Single substitutions in a nanobody directed at the regulatory chain of a bacterial aspartate carbamoyltransferase

Target sequence: MKIDGIENGIVLDHIKAGKSMLVYKYLGLDSVKSPVALIQNCHSQKMGQKDIVKIAENIDLDLNVLGYIGPGITVNYIQDGKRVNKATLSLPDTLKNVLHCKNPRCITSTEQELPHIFKRIQGQKRQYRCIYCDTIAKNDDFE

Starting nanobody sequence: QVQLQESGGGLVQAGGSLRLSCAASGNISNINWMGWYRQAPGKEREFVAAIYSYVGPGYADSVKGRFTISRDNAKNTVYLQMNSLKPEDTAVYYCASGSVRYWGQGTQVTVSS

Co-folded model of the target and the binder:
Amino acid sequence: MKIDGIENGIVLDHIKAGKSMLVYKYLGLDSVKSPVALIQNCHSQKMGQKDIVKIAENIDLDLNVLGYIGPGITVNYIQDGKRVNKATLSLPDTLKNVLHCKNPRCITSTEQELPHIFKRIQGQKRQYRCIYCDTIAKNDDFE
Amino acid sequence: QVQLQESGGGLVQAGGSLRLSCAASGNISNINWMGWYRQAPGKEREFVAAIYSYVGPGYADSVKGRFTISRDNAKNTVYLQMNSLKPEDTAVYYCASGSVRYWGQGTQVTVSS
């Protein structure tokens, strides 16, 4: 299968195979009016298989969300058919409205207007605690 | 809506320097990149430089090493320092932001030999 390159926009590369739809969901790409392509199960020398997302628009992209979803993901900024920059992702220290607290005793269970805010546990990869009740997040989407 | 205002264009001799400014105003809280494009007479608009909040600057090959983009977040202003200017750099320079939906009115840069 052959997919055309983009002239201006963003290429998300090295997505764990099978996770491109989840990346699409978390980044809110359904609101993008320009073409968006999801390419699943591509060959990767580094990973064996990978997914790729191509966005034919220079959107404002939230790299904190993306860094949580997949720290191994590379972000390639394309202008006039050439890569002009590349992002190195890291796990964000704070997540706002990315994870949702499931503790029924948390204030967020009754106060629907409060943002769900989680902070990274020091020294731990992908473990976050709710700032209101200290419940550790459970997110099975990336298991 | 975002408004972009360019300034700093003008006439300069080859080998000289100019500094362009682009001030952003309006609903700017979610802007993660700002940049510059240029259009010479009879040519298509082309990318020059952009600064991305998470990763910093990126440049077109034709200006790399001569132009420097920078951002003053307190003033919501992006600067393009243009050094070692060539007659080929003569163009209208446009500031851009967001999903390339926000453009300034442009500022003329003319480089004489």
């Amino acid at each position: 299968m052959k997919i055309d390159g983009i002239e201006n926009g963003i290429v998300l590369d090295h997505i764990k195979a099978g996770k491109s739809m989840l990346v699409y969901k978390y980044l809110g790409l359904d609101s993008v009016k320009s073409p968006v392509a999801l390419i699943q199960n591509c060959h990767s020398q580094k990973m064996g298989q990978k997914d790729i997302v191509k966005i034919a628009e220079n959107i404002d992209l939230d790299l904190n969300v993306l860094g949580y979803i997949g720290p191994g993901i590379t972000v390639n900024y394309i202008q006039d058919g050439k890569r002009v920059n590349k992002a190195t992702l890291s796990l964000p220290d704070t997540l706002k409205n990315v994870l949702h607290c499931k503790n029924p005793r948390c204030i967020t269970s009754t106060e629907q207007e409060l943002p769900h805010i989680f902070k990274r546990i020091q020294g731990q990869k992908r473990q976050y605690r709710c700032i209101y009740c200290d419940t550790i997040a459970k997110n099975d989407d990336f298991e | 809506q975002v408004q972009l205002q360019e300034s700093g264009g003008g006439l300069v001799q080859a080998g000289g320097s100019l500094r362009l400014s682009c001030a952003a105003s309006g609903n700017i809280s979610n802007i993660n990149w700002m940049g510059w494009y240029r259009q010479a007479p009879g040519k298509e608009r082309e990318f020059v430089a952009a600064i991305y909040s998470y990763v910093g600057p990126g440049y077109a090959d034709s200006v790399k090493g001569r132009f420097t983009i920078s951002r003053d977040n307190a003033k919501n202003t992006v600067y393009l320092q243009m050094n070692s200017l060539k007659p080929e750099d003569t163009a209208v320079y446009y500031c851009a932001s967001g999903s390339v939906r926000y453009w300034g009115q442009g500022t003329q840069v003319t480089v004489s030999s």

The site on the target comprised a loop from Glu57 to Asp62, the helical residues Leu63 and Asn64, and a region of strands and a short loop between Tyr77 and Ala87. The starting nanobody, the binder, met the loop through CDR1 and CDR3 and the strands through CDR2 and framework residues. Residues were numbered sequentially along each chain, not by an antibody scheme.

All structures and outcomes described here were computed, and none was measured in an experiment. Each step made one substitution in the baseline, the best design up to that point, and was compared with it.

Step 1. W33Y replaced binder Trp33 in CDR1, which lay against target Asn58 and formed a hydrogen bond to its backbone. Predicted binding was essentially unchanged, and the baseline was kept. Tyr33 still rested on Asn58 but lacked the hydrogen bond. This suggested that an aromatic ring covering Asn58 supplied most of what the position contributed.

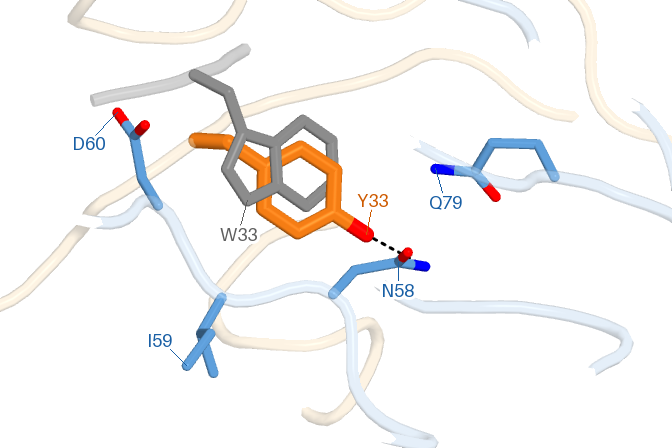
W33Y is shown with target Asn58, Ile59, Asp60 and Gln79, with the old side chain in gray, the new one in orange and target residues in blue, as in all close-ups. Here and below, any dashes link polar atoms that lie close in one sampled model; the text goes by what most predictions agree on, which may be fewer bonds.

Step 2. G56D placed an acidic side chain in CDR2, where the backbone of binder Gly56 was hydrogen-bonded to target Asn85. The substitution was predicted to impair binding severely and was discarded. The variant could not be placed reliably on the target, so its contacts were unknown. Glycine can approach a strand closely and adopt backbone angles unfavorable to other residues, and aspartate may have compromised either property.

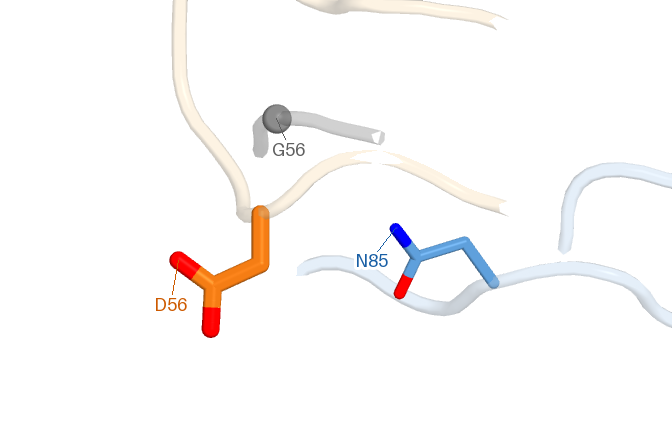
G56D is shown with target Asn85.

Step 3. Y52W enlarged the aromatic side chain of binder Tyr52 in CDR2, which contacted target Tyr77, Val84 and Asn85 and was hydrogen-bonded to Gln79. Predicted affinity was higher, and the variant became the baseline. Trp52 kept the contacts with Tyr77, Val84 and Asn85 but made no hydrogen bond to Gln79. The broader indole ring probably covered this partly hydrophobic strand surface more fully, outweighing the lost polar contact.

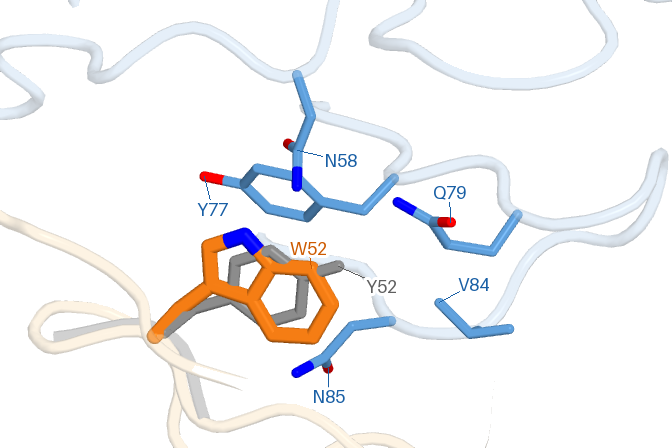
Y52W is shown with target Asn58, Tyr77, Gln79, Val84 and Asn85.

Step 4. Y54Q exchanged binder Tyr54, a CDR2 residue lying against target Leu63, for glutamine. Predicted binding was improved, and Gln54 joined Trp52 in the baseline. The glutamine also rested against Leu63, while neighboring binder Val55 lost its contact with target Asn85. These contacts did not explain the gain, although a slimmer, flexible polar side chain may have been easier to accommodate near target Asp62.

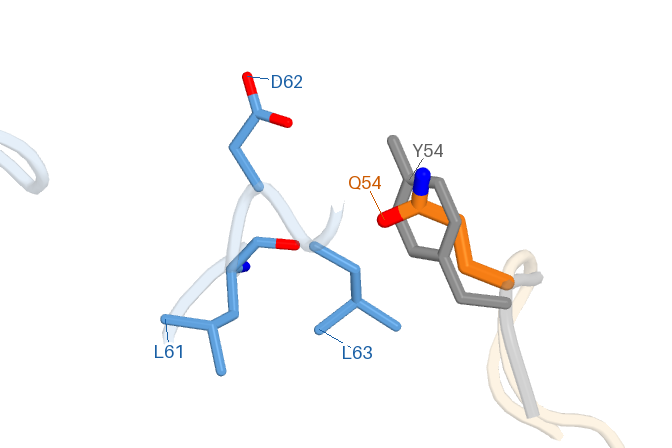
Y54Q is shown with target Leu61, Asp62 and Leu63.

Step 5. G58S added a small hydroxyl-bearing side chain at binder Gly58 in CDR2, which made only marginal contact with target Val84 and Asn85. The variant scored far below the baseline in predicted binding and was not retained. No dependable model of the complex emerged. Because serine is so small, the result suggested that the position had almost no spare room or required the backbone flexibility of glycine.

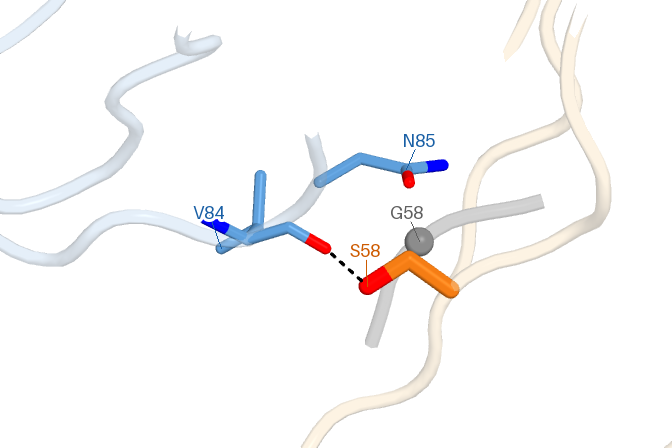
G58S is shown with target Val84 and Asn85.

Step 6. G56T introduced an uncharged, β-branched residue at binder Gly56, whose backbone bonded to target Asn85. Predicted affinity was much lower, so Gly56 stayed. As with aspartate, the binding mode was left uncertain. A negative charge was therefore not needed for the loss, and crowding or backbone strain was the more likely common cause.

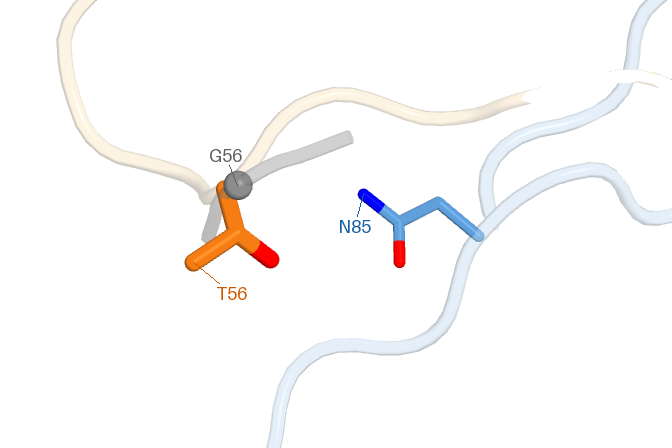
G56T is shown with target Asn85.

Step 7. G58P substituted proline for binder Gly58, which grazed target Val84 and Asn85. A large reduction in binding was predicted, and the baseline stood. The position of this variant on the target was unresolved. Proline adds bulk, restricts the backbone and removes its amide hydrogen, any of which could have disturbed this end of CDR2, although serine had shown that a much milder change was enough.

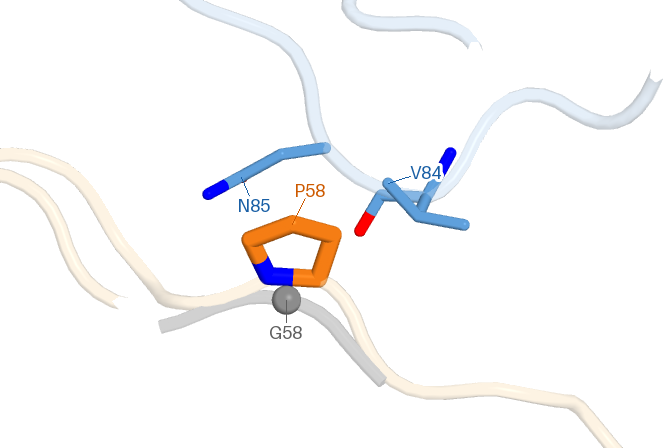
G58P, laid onto the pose of the earlier design, is shown with target Val84 and Asn85.

Step 8. P57L replaced binder Pro57, which sat between Gly56 and Gly58 in CDR2 and formed a backbone hydrogen bond to target Asn85. Predicted binding was strongly reduced, and proline was retained. Leu57 only brushed Val84 and Asn85, without that bond. Binder Trp52 also lost a hydrogen bond to target Asn58 that had appeared in the baseline model. Binder Asn32 gained hydrogen bonds, from its own backbone to target Asp60 and to the backbone of Leu61, but these did not compensate. The proline ring probably held CDR2 in a shape that presented its backbone to Asn85.

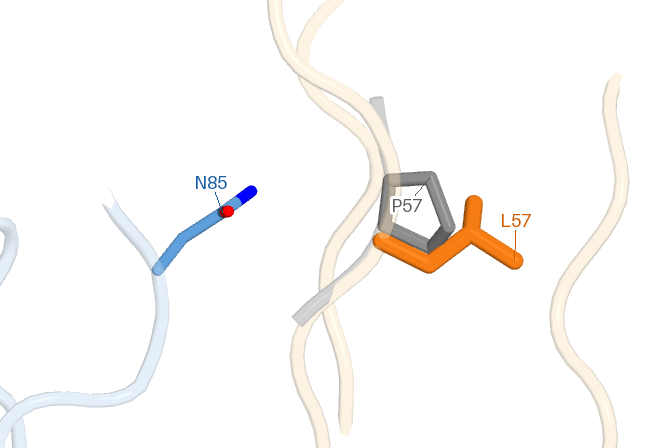
P57L is shown with target Asn85.

Step 9. W52I put a branched aliphatic side chain in place of binder Trp52, which covered target Tyr77, Val84 and Asn85 and was hydrogen-bonded to Asn58. This was predicted to impair binding greatly, and Trp52 remained. The model gave no trustworthy arrangement of the two proteins. Isoleucine is hydrophobic but short, and presumably could not span the surface that the flat rings of tyrosine and tryptophan had covered.

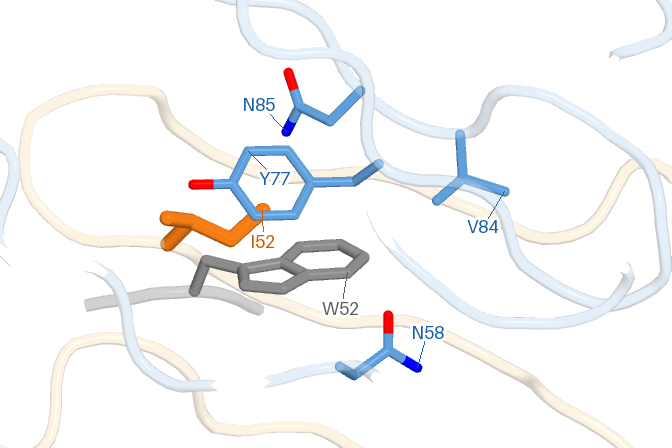
W52I is shown with target Asn58, Tyr77, Val84 and Asn85.

Step 10. Y59D introduced a negative charge at binder Tyr59, a CDR2 residue in slight contact with target Val84. The variant scored about level with the baseline in predicted binding and was not adopted. Asp59 was equally peripheral to Val84, and the hydrogen bond between binder Trp52 and target Asn58 disappeared. Neither that bond nor the ring of Tyr59 appeared to contribute much.

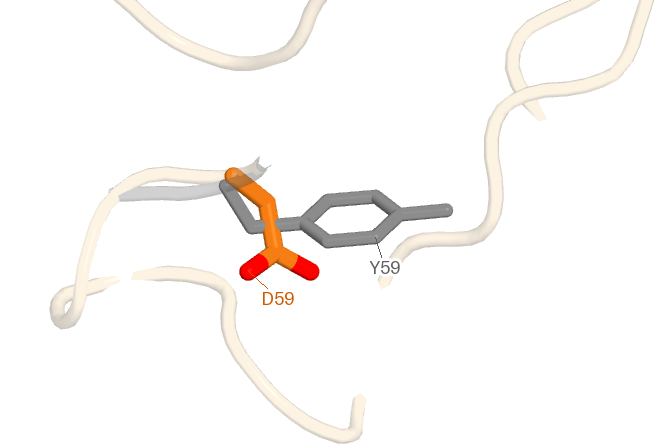
Y59D is shown alone, with no target residue close enough to be drawn.

Step 11. Y59K placed a positive charge at the same binder position, where Tyr59 lay just within reach of target Val84. Predicted affinity was about the same, and the baseline kept Tyr59. Lys59 made similarly slight contact with Val84, and the bond from binder Trp52 to target Asn58 was again absent. Tolerance of an aromatic, an acidic and a basic residue suggested that this side chain lay largely outside the interface.

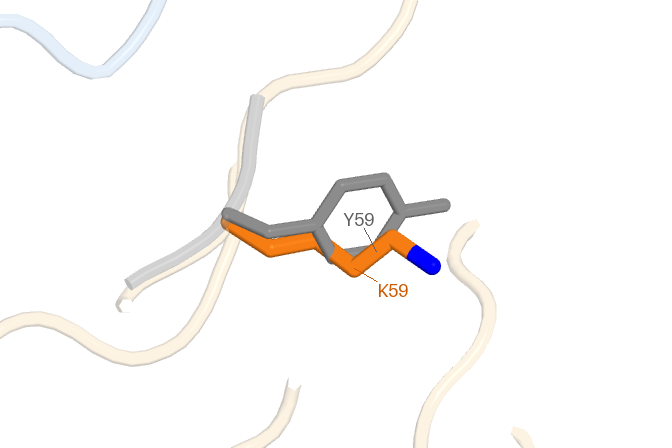
Y59K is shown alone, as no target residue lies near enough to be drawn.

Step 12. G58Y inserted a large aromatic residue at binder Gly58, on the fringe of target Val84 and Asn85. Predicted binding fell sharply, and the substitution was dropped. No credible binding mode was obtained. A ring might in principle have added contact with the target strand, but the result agreed with those for serine and proline in pointing to a position that could not accommodate a side chain.

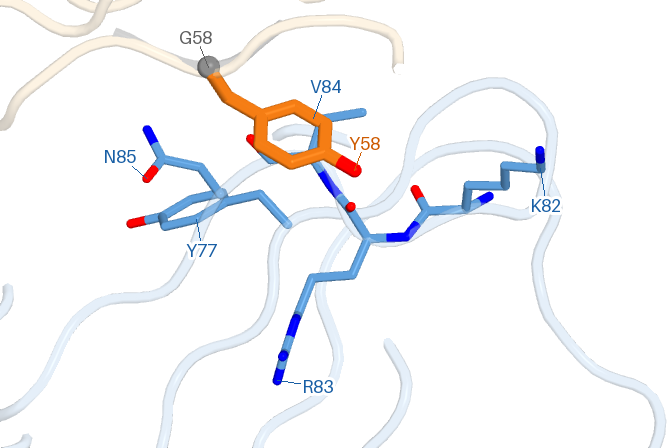
G58Y, laid onto the pose of the earlier design, is shown with target Tyr77, Lys82, Arg83, Val84 and Asn85.

Step 13. W52M exchanged binder Trp52, with its contacts to target Tyr77, Val84 and Asn85 and its hydrogen bond to Asn58, for flexible methionine. The variant scored well below the baseline, with much weaker predicted binding, and was set aside. Its placement on the target was uncertain. Methionine is longer than isoleucine and unbranched, yet it shared the same outcome. Hydrophobicity alone thus seemed insufficient, and the position probably needed a broad, rigid aromatic face.

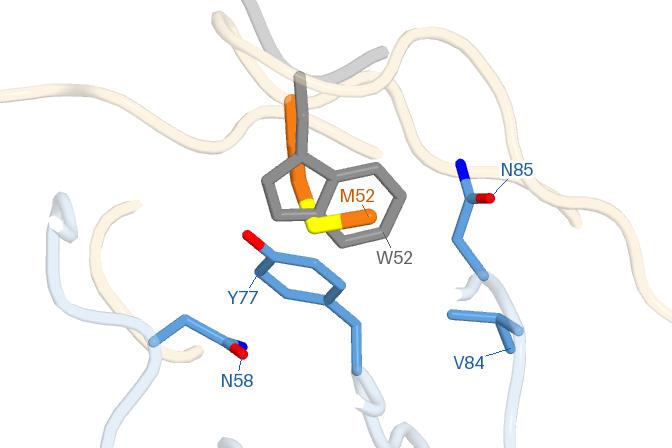
W52M is shown with target Asn58, Tyr77, Val84 and Asn85.

Step 14. V55F enlarged binder Val55 in CDR2, which was seated against target Tyr77 and Ala87. Predicted affinity was far lower, and valine was kept. Phe55 retained those contacts and also reached target Leu63 and Leu89, while binder Asn32 gained a backbone hydrogen bond to Asp60. However, binder Trp33 and Trp52 lost their hydrogen bonds to target Asn58. The larger ring may have shifted the nanobody out of its preferred fit, so that additional hydrophobic contact came at a cost to the rest of the interface.

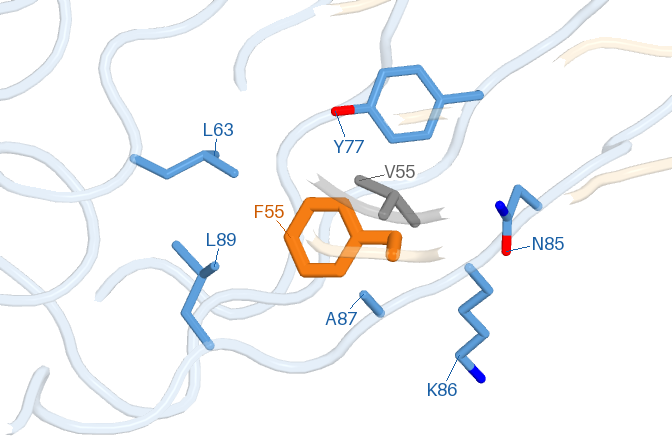
V55F is shown with target Leu63, Tyr77, Asn85, Lys86, Ala87 and Leu89.

Step 15. G56A added only a methyl group to binder Gly56, the backbone partner of target Asn85. Predicted binding was greatly reduced, leaving the baseline as it was. Ala56 preserved its own backbone hydrogen bond to Asn85, but adjacent binder Pro57 lost its bond to that residue, and binder Trp33 lost its bond to the backbone of target Asn58. Taken with aspartate and threonine, this suggested that even the smallest side chain distorted the way CDR2 met the strand.

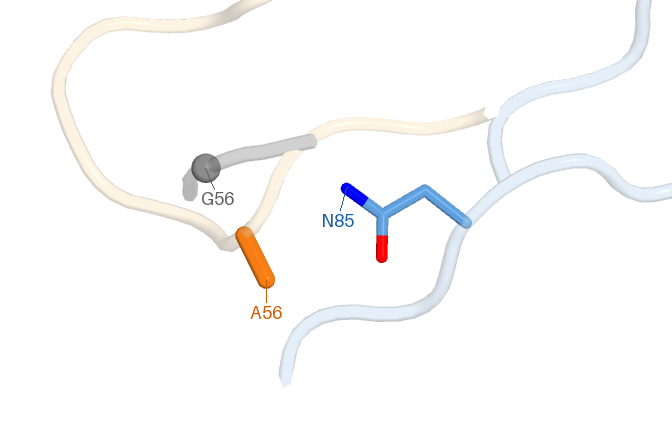
G56A is shown with target Asn85.

Step 16. G58R introduced a long, basic side chain at binder Gly58, which lightly touched target Val84 and Asn85. The substitution was predicted to impair binding heavily and was not carried forward. The complex could not be modelled with confidence. Serine, proline, tyrosine and arginine differ widely in size and polarity, so their shared outcome most likely reflected the loss of glycine itself. The sparse contacts of Gly58 had given little indication of this sensitivity.

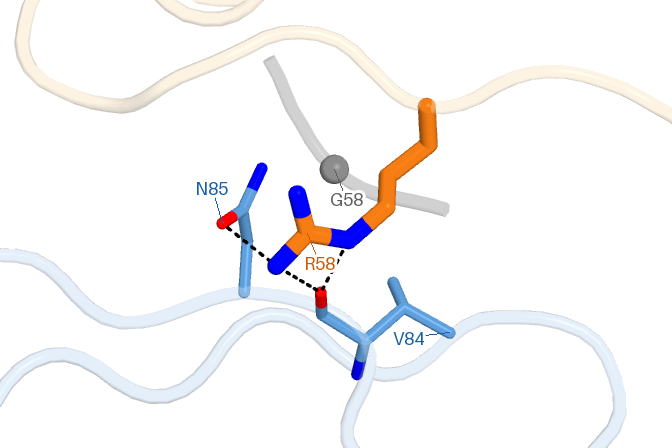
G58R is shown with target Val84 and Asn85.

Step 17. N32L replaced polar binder Asn32 in CDR1, which in the baseline lay against target Asp60, with leucine. Predicted binding was improved, and the variant became the baseline. Leu32 contacted Asp60, Leu61 and Asp62 and formed a backbone hydrogen bond to Asp60. Elsewhere, binder Gln54 gained a hydrogen bond to target Asp62, binder Tyr37 came to rest against Gln79, and the bond between binder Trp52 and target Asn58 was lost. Although this target loop is acidic, its backbone and Leu61 offer surface that a nonpolar side chain can cover. Leucine probably did so more fully than asparagine and helped to settle the neighboring contacts.

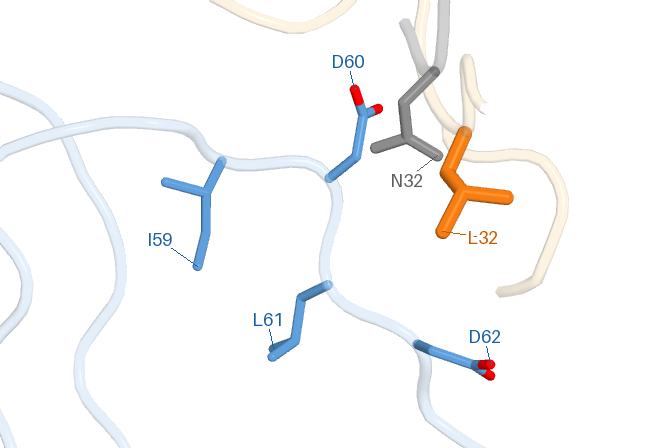
N32L is shown with target Ile59, Asp60, Leu61 and Asp62.

The best design overall carried N32L, Y52W and Y54Q. Its predicted binding was much stronger than that of the starting nanobody, and its interface was modelled with confidence.

Final nanobody sequence: QVQLQESGGGLVQAGGSLRLSCAASGNISNILWMGWYRQAPGKEREFVAAIWSQVGPGYADSVKGRFTISRDNAKNTVYLQMNSLKPEDTAVYYCASGSVRYWGQGTQVTVSS

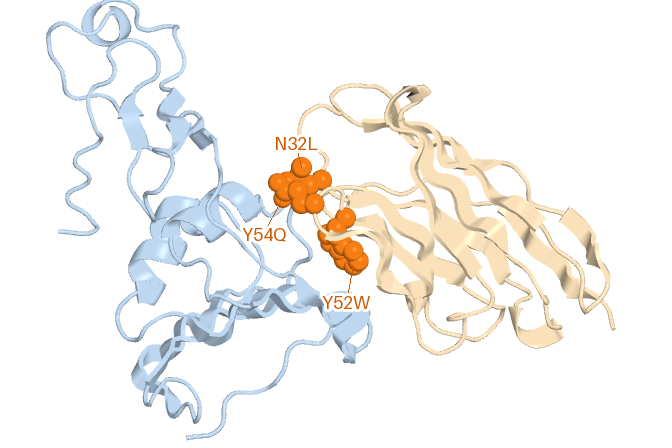
The final complex is shown with the target in pale blue, the binder in pale orange and the side chains that differ from the start as orange spheres.

Along the target strands, the predictions favored a large aromatic residue at binder position 52, with tryptophan above tyrosine, to cover Tyr77, Val84 and Asn85. They also favored compact Val55 against Tyr77 and Ala87, and an intact Gly56–Pro57–Gly58 segment that offered backbone hydrogen bonds to Asn85. In the framework, binder Tyr37 bonded to target Gln79, Phe47 contacted Gln79, Asp80 and Val84, and Asp61 formed a salt bridge with Lys82, although these positions were never varied.

Along the target loop and adjoining helix, the predictions favored leucine at binder position 32 against Asp60 to Asp62, and tryptophan or tyrosine at position 33 over Asn58. At position 54 they favored glutamine, which in the final model was hydrogen-bonded to target Asp62 and the backbone of Leu63. Binder position 59 tolerated either charge without predicted benefit. The changes to avoid, according to the predictions, were a side chain at position 56 or 58, leucine in place of Pro57, an aliphatic residue at position 52 and a bulky ring at position 55.